Mutations in a minibinder against a DUF4913 protein

The target is a DUF4913 domain-containing protein from Actinomycetes: MSDWGDDELDEGGIEAQPVDVDGDATDDQPAPEPTLYYGSVDEFLREYLRNVYRRKIDGKTRIWAARWWEYDEAVIRIEALWRSWEHLRQDPSTGMSVWWRDHADHHMSVLMDPQGPFAAADATAQENQCSKGQPLPYMPPPAGLFPDVRESADD

The starting design is a 66-residue minibinder: EVERIRRMVEAYERAPGPASDEAYAAIALRLRRATFRAIEEGDKEAVRALHRLYRRLLARYRSSPR

The two are predicted to dock like this:
């Protein structure tokens, strides 16, 4: 419903693609907010981040946890990556370059540090490792933990 | 706990000036933990209430200029 069509042409000819179904993003906000491309941090991680930021995770030089949602700092950082991505993608000139340099490289380096937010994960578990070129380890969180915020709140 | 979180979200919504990143993170953490607990207990009403509070929190945070 956020079908400010002319606005879409001006700002998001490539953003908020036809997948945008939410119409209740209107609020008492001072300026219109673009429709979120991803509806939750879980969707962002599953569909984007784990697929675009690929590194070998051997449990020694880099670590990761497939059950990422069990690590509070990791969730906070991945959500920050999602939120900054949603904002910066609106700048077609340098937004993604800034996002990669200032946000993704920093937070992913911290997350993969063996002494970082995933330090308590079982680094030897096969589910927490991946070969170079493969998407980062992932398991879905419990249903309902990360609701799609684009959907109507009545449910 | 739902009531305590609701008051935190309301205070966050009313706070003057730019929305605080630190307050957002603290409230979102409480929301996440409470939601997980409500799911484990099968408390669907609490899950729905917590989802509504999370949507409110995020909407306020997104509206802040950066």

The binder's second and third helices face a site with two parts. A helical surface of the target mixes charged Asp72, Glu79 and Arg83 with nonpolar Val75 and Ile76. Beside it, a target loop from Pro142 to Ala153 offers hydrophobic side chains and backbone groups available for hydrogen bonding.

All structures and binding outcomes here are computational estimates, and none has been measured. Each variant is made from the best design so far, initially the starting design, and compared with it. Residues belong to the binder unless identified as the target's.

Variant 1. R55D is predicted to leave the binder less able to bind the target. On helix 3, Arg55 hydrogen-bonds to the backbone of target Asp148 and rests against target Val149 and Ala153. The variant has no reliable pose, but a short, negative aspartate plausibly lacks the reach for this acidic stretch of loop and may be repelled by it. Arg55 stays.

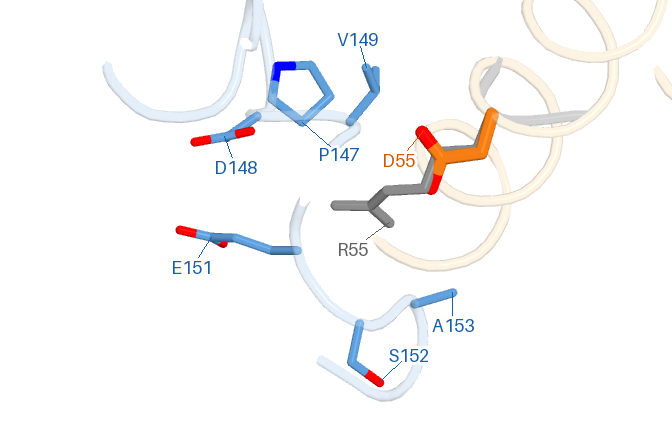
R55D, overlaid on the earlier pose, with the old side chain gray, the new one orange, and target residues including Asp148, Val149 and Ala153 blue. Dashes in these pictures mark polar contacts in a single prediction; the description keeps to bonds found in a majority of the models.

Variant 2. For Y54A, the predicted change in binding is essentially none. Tyr54, on helix 3, hydrogen-bonds to target Glu79 and lies against target Pro147 and Val149. Alanine makes no consistent contact, and the binder adopts a different pose. The contacts do not explain why the loss is tolerated, and the starting design is kept.

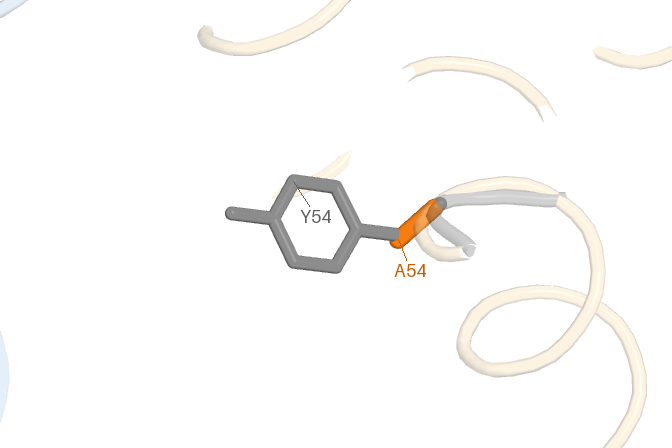
Y54A, with the old binder overlaid on the new pose and no target residue near enough to draw.

Variant 3. According to the prediction, F36R binds the target far better than the starting design. Phe36, on helix 2, sits against target Pro142, whereas arginine only grazes target Trp69, Glu70 and Leu145. Such light contacts do not account for the gain, which may owe more to removing an ill-suited ring than to adding a charge. F36R is carried forward.

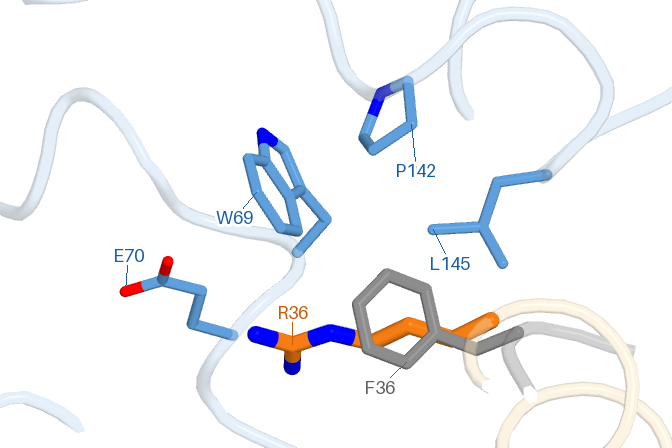
F36R beside target Trp69, Glu70, Pro142 and Leu145.

Variant 4. R32M with R48F is expected to leave the binder far less able to bind. Arg32, on helix 2, forms a salt bridge with target Asp72 and lies across target Val75, Leu145 and Phe146, while Arg48, on helix 3, has no stable contact. The variant cannot be placed with confidence. Losing the polar tip at position 32 is a plausible cause, though R48F may contribute. Neither is kept.

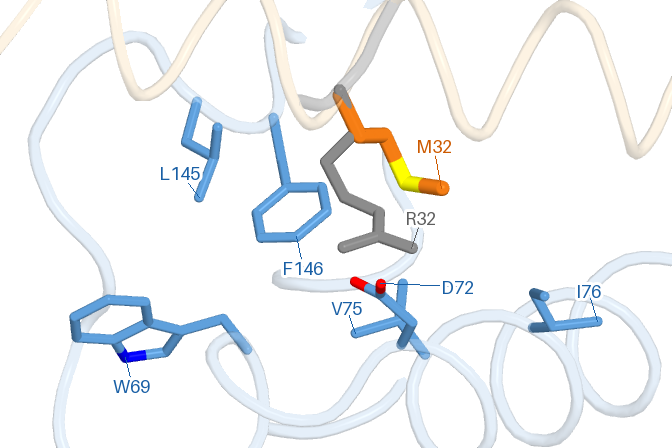
R32M, overlaid on the earlier pose, near target Asp72, Val75, Leu145 and Phe146.

Variant 5. For Y54F with R55N, the computed change in binding is a large decrease. Phenylalanine lacks the hydroxyl that Tyr54 offers target Glu79, and asparagine is much shorter than Arg55, which now reaches the backbone of target Asp148 and Glu151. Weakening neighbouring polar attachments together may be the problem, but no dependable pose emerges to show it. Both mutations are dropped.

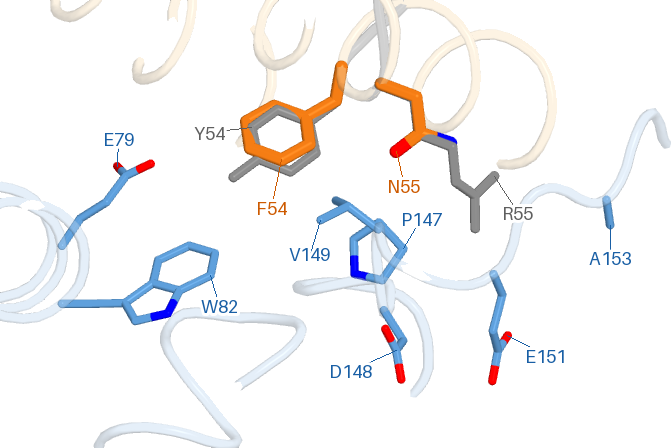
Y54F and R55N, overlaid on the earlier pose, near target Glu79, Asp148, Val149 and Glu151.

Variant 6. According to the prediction, L29N with R55N binds far worse than the best design so far. Asn29, on helix 2, still touches target Asp72, and Asn55 still touches target Val149, but arginine's hydrogen bonds to the loop backbone are gone. The binder shifts, and Tyr24 stops packing against target Glu79. This again suggests that reach matters at position 55, although L29N may share the blame. Neither is kept.

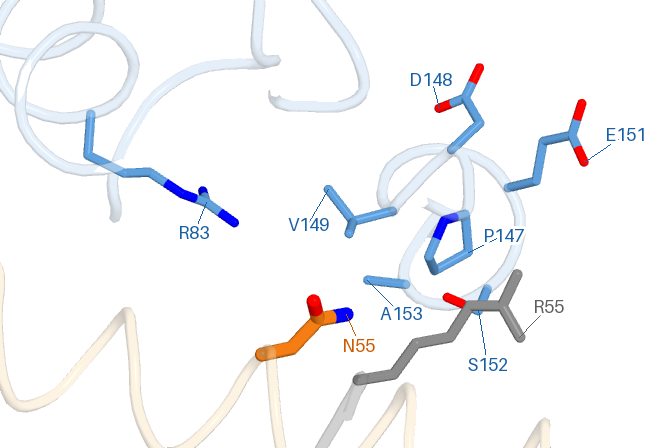
R55N beside target Asp148, Val149 and Glu151.

Variant 7. T35A with H51N is predicted to leave the binder less able to bind. On helix 2, alanine only brushes target Leu145, against which Thr35 fits. On helix 3, Asn51 keeps target Pro147 but loses histidine's packing and backbone hydrogen bond at target Gly144. Arg32 and Tyr54 also lose loop contacts, suggesting a generally looser hold on the loop. The pair is set aside.

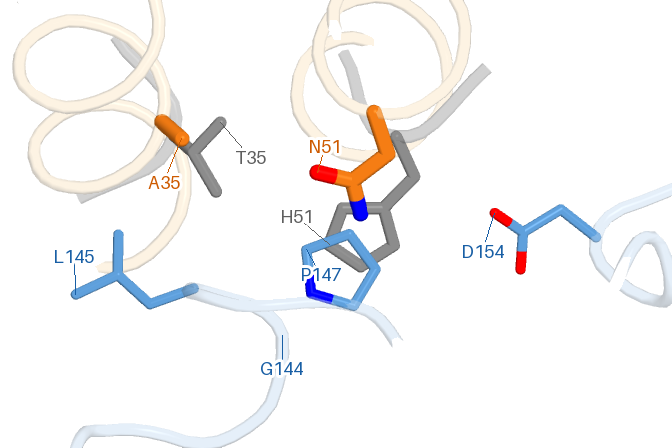
H51N and T35A near target Gly144, Leu145 and Pro147.

Variant 8. For I39V with Y54L, modelled binding decreases. Val39, on helix 2, still meets target Gly144 and Leu145. Leu54 retains target Pro147 and Val149, but its side chain cannot hydrogen-bond to target Glu79. The pose shifts, with Arg36 gaining a salt bridge to target Asp72 and Arg32 leaving target Leu145. The cost cannot be assigned to either mutation, and the pair is dropped.

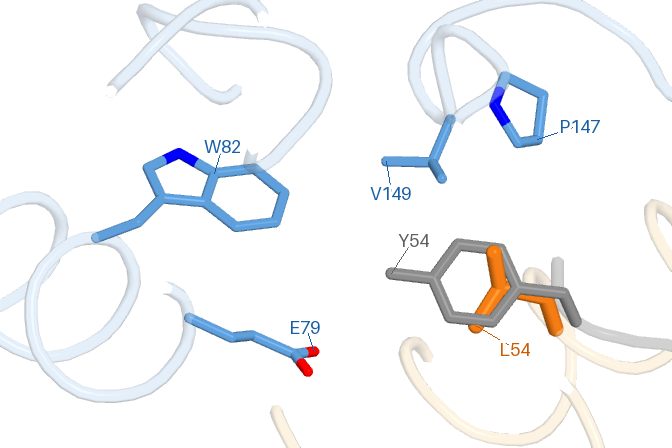
Y54L among target Glu79, Trp82, Pro147 and Val149.

Variant 9. According to the prediction, A25F with R32Y binds better than the best design so far. On helix 2, Ala25 has no lasting contact, whereas phenylalanine spreads over target Ile76, Glu79, Ala80 and Arg83. Tyr32 keeps target Val75 and Phe146 but gives up the salt bridge to target Asp72, which Arg36 now makes. Leu29 also gains target Ile76. Fuller coverage of the target helix probably helps, though the mutations' shares are unknown. Both are carried forward.

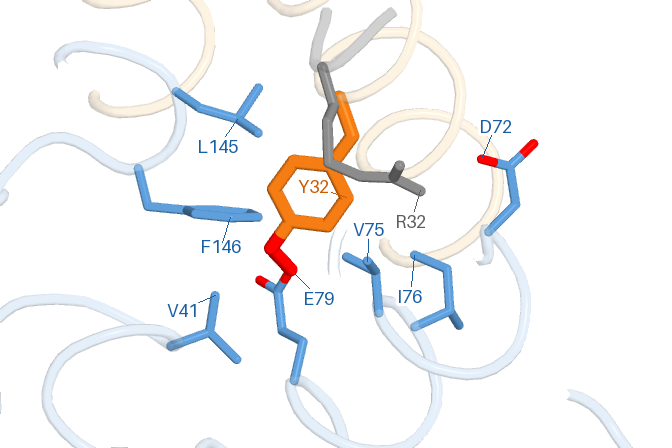
R32Y near target Asp72, Val75, Glu79 and Phe146.

Variant 10. Y32K with V47Y is expected to leave the binder less able to bind. Lys32 adds a salt bridge to target Asp72 and a hydrogen bond to the backbone of target Trp69. On helix 3, Tyr47 bonds to the backbone of target Gly144, which valine scarcely reaches. However, Arg36 loses its bridge to target Asp72 and His51 its bond to target Gly144, so the new interactions may largely displace existing ones. Neither mutation is kept.

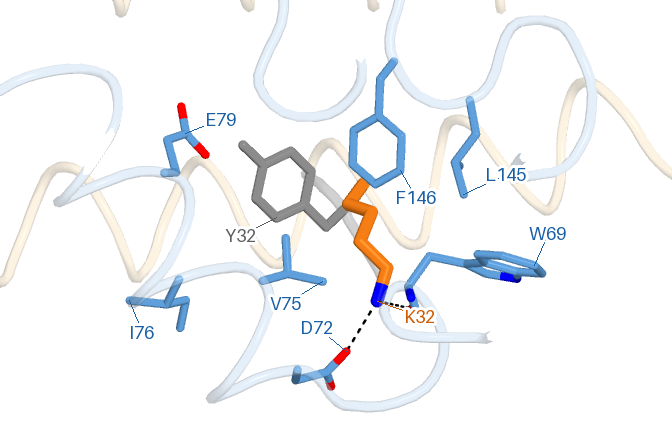
Y32K near target Trp69, Asp72, Val75 and Phe146.

Variant 11. For I39H with R62N, the predicted change in binding is a decrease. His39 keeps isoleucine's loop contacts, touches target Pro142 and bonds to the backbone of target Ala143, but Thr35 loses target Leu145 and His51 loses target Gly144. On helix 3, Asn62 trades arginine's contacts with target Pro34 and Leu36 for a hydrogen bond to target Arg83. The new bonds apparently fail to repay these losses, and both mutations are dropped.

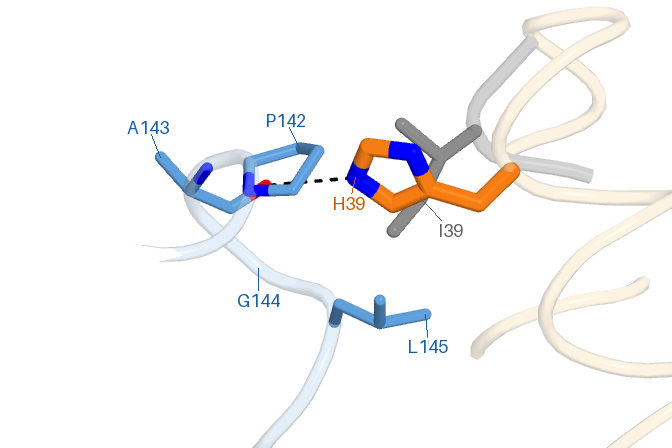
I39H beside target Pro142, Ala143, Gly144 and Leu145.

Variant 12. According to the prediction, Y54L with L58D binds far better than the best design so far. On helix 3, Leu58 merely rests against target Arg83, whereas aspartate forms a salt bridge with it and still touches target Val149. Leu54 gives up the hydrogen bond to target Glu79 and fits against target Pro147 and Val149. Tyr24 gains a hydrogen bond to target Arg83, while Arg36 loses its salt bridge. Giving the target arginine polar partners is a likely benefit, although L58D is not tested alone. Both mutations are carried forward.

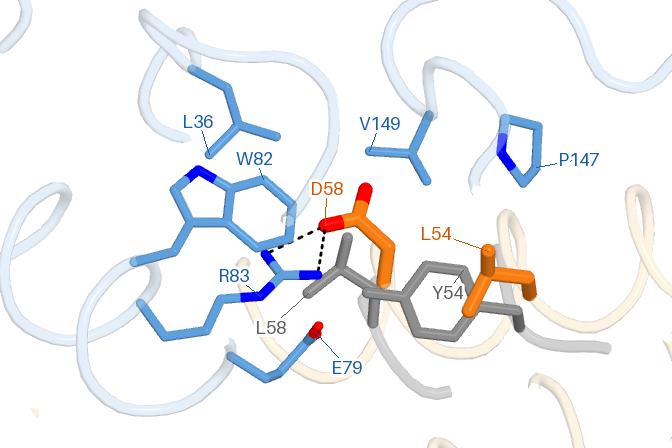
L58D and Y54L near target Glu79, Arg83, Pro147 and Val149.

Variant 13. F25I with D58Y is predicted to leave the binder far less able to bind. Ile25 keeps target Ile76 but no longer covers target Glu79 and Ala80. Tyr58 lies against target Leu36, Arg83 and Val149, yet cannot form aspartate's salt bridge. Reduced coverage and the missing charge pair could both contribute. Phe25 and Asp58 stay.

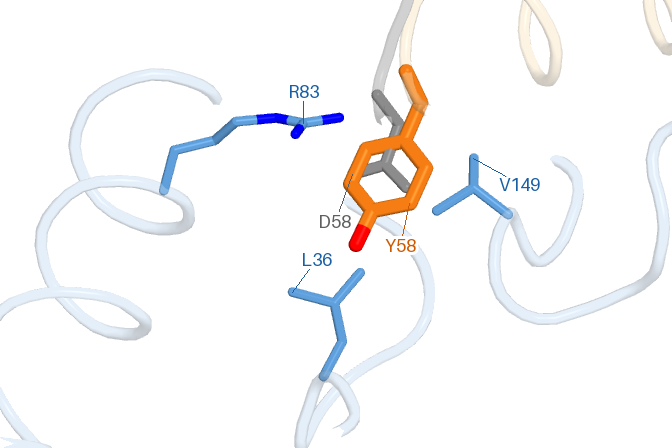
D58Y beside target Leu36, Arg83 and Val149.

Variant 14. For Y24K with D58L, computed binding falls steeply. Tyr24, on helix 2, hydrogen-bonds to target Glu79 and Arg83, while lysine loses both bonds and puts a positive charge near that arginine. Leu58 touches target Trp82 and Val149 and bonds to target Arg83 through its own backbone, but the salt bridge is gone. Replacing attraction with repulsion probably explains the drop. Neither mutation is kept.

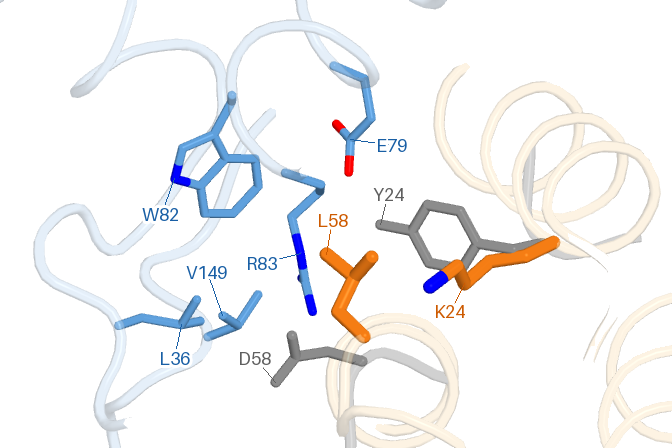
D58L and Y24K near target Glu79, Trp82, Arg83 and Val149.

Variant 15. According to the prediction, R36L binds about as well as the best design so far. Leucine settles against target Leu145, replacing arginine's glancing contacts with target Trp69, Glu70 and Leu145. Charge therefore seems dispensable here, consistent with the earlier gain coming from the removal of phenylalanine. Arg36 is retained.

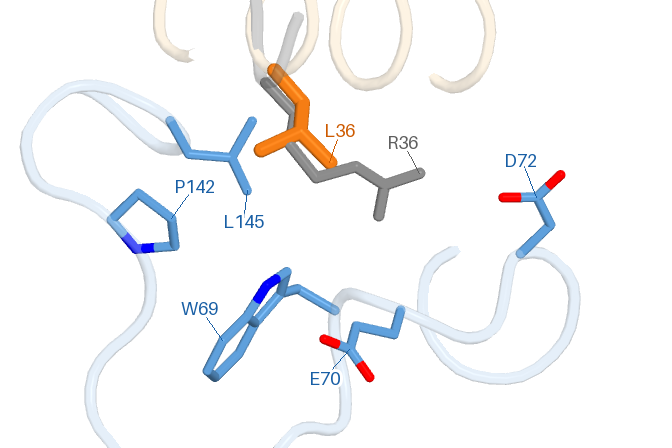
R36L near target Trp69, Glu70 and Leu145.

Variant 16. F25N with R55F is expected to leave the binder less able to bind. Asn25 loses the ring's hold on the target helix. Phe55 lies against target Pro147, Val149 and Ala153, but cannot make arginine's hydrogen bond to the backbone of target Glu151. Tyr32 also moves from target Glu79 to target Trp69 and Asp72. Either mutation could be responsible, and both are dropped.

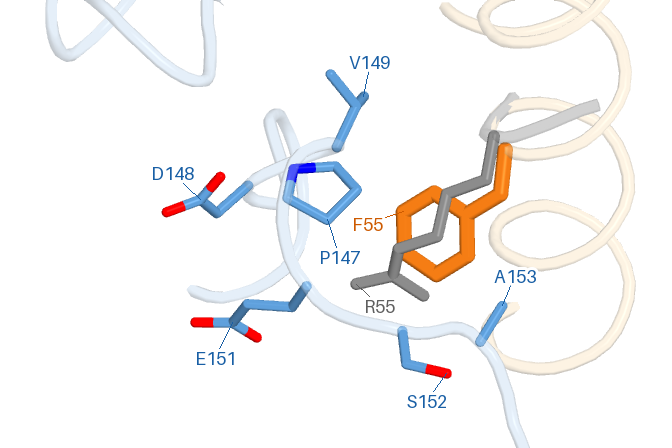
R55F beside target Pro147, Val149, Glu151 and Ala153.

Variant 17. For Y32I with Y61V, the predicted change in binding is a decrease. Ile32 retains target Val75 and Phe146 but loses the packing and hydrogen bond that Tyr32 now makes with target Glu79. On helix 3, Val61 hardly reaches target Arg83, against which tyrosine rests. Arg36 regains its bridge to target Asp72, apparently too little to compensate. Both tyrosines stay.

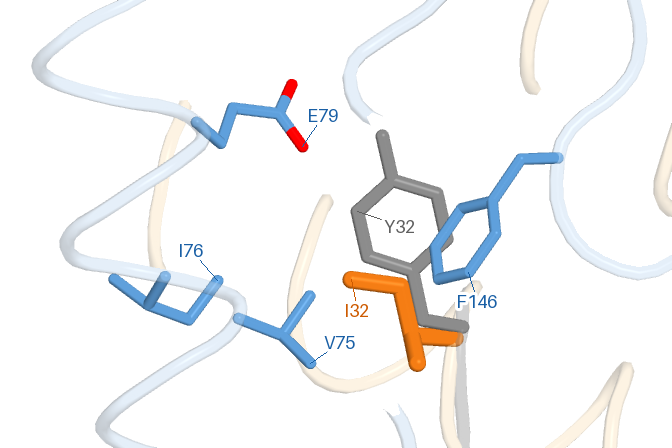
Y32I, with the old binder overlaid on the new pose, near target Val75, Ile76, Glu79 and Phe146.

Variant 18. According to the prediction, Y32D binds far worse than the best design so far. No trustworthy pose is found, so the reason must be inferred. Aspartate removes the ring that covers target Val75 and Phe146, and would bring a negative charge close to target Glu79. Tyr32 stays.

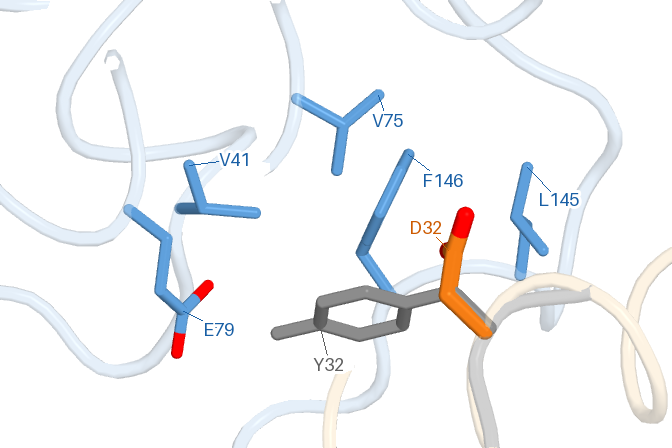
Y32D, overlaid on the earlier pose, near target Val75, Glu79 and Phe146.

Variant 19. R52E with D58Y is predicted to leave the binder less able to bind. Arg52, on helix 3, only skims target Ala153, and glutamate has no persistent contact. Tyr58 again exchanges the salt bridge for packing against target Leu36 and Arg83. The lost bridge is the likelier cause, though reversing the charge at position 52 may also matter. Neither mutation is kept.

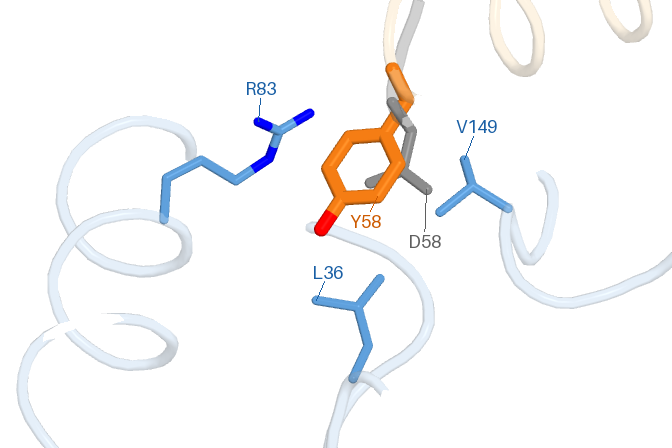
D58Y with target Leu36, Arg83 and Val149.

The best design overall is variant 12, which carries A25F, R32Y, F36R, Y54L and L58D. It has a confidently modelled interface and is predicted to bind far better than the start.

Its sequence is: EVERIRRMVEAYERAPGPASDEAYFAIALRLYRATRRAIEEGDKEAVRALHRLLRRLDARYRSSPR

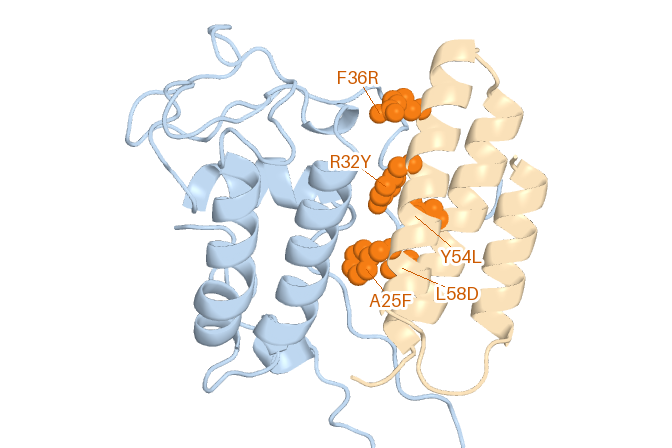
The whole final complex, with the target pale blue, the binder pale orange, and side chains that differ from the start as orange spheres.

Against the target's helical surface, the predictions favor aromatic side chains together with matched charges. Phe25 covers target Ile76 and Ala80, while Tyr32 spans target Val75 and Phe146 and hydrogen-bonds to target Glu79. Leu29 and Arg33 meet target Asp72, the latter through a salt bridge. Target Arg83 appears best served by an acid at position 58, with tyrosines at 24 and 61. Much of this evidence comes from paired mutations, so individual contributions remain uncertain.

Along the target loop, the predictions favor compact packing from Thr35, Ile39 and Leu54 (the last alongside Asp58), with His51 and the long Arg55 bonding to the backbone. Arg62 reaches a separate loop at target Glu33 and Pro34, and position 36 accepts either arginine or leucine. The clearest things to avoid are phenylalanine at 36 and aspartate at 32 or 55. The paired variants also argue against adding positive charge beside target Arg83, removing its acidic partner, or gaining new hydrogen bonds at the expense of established contacts.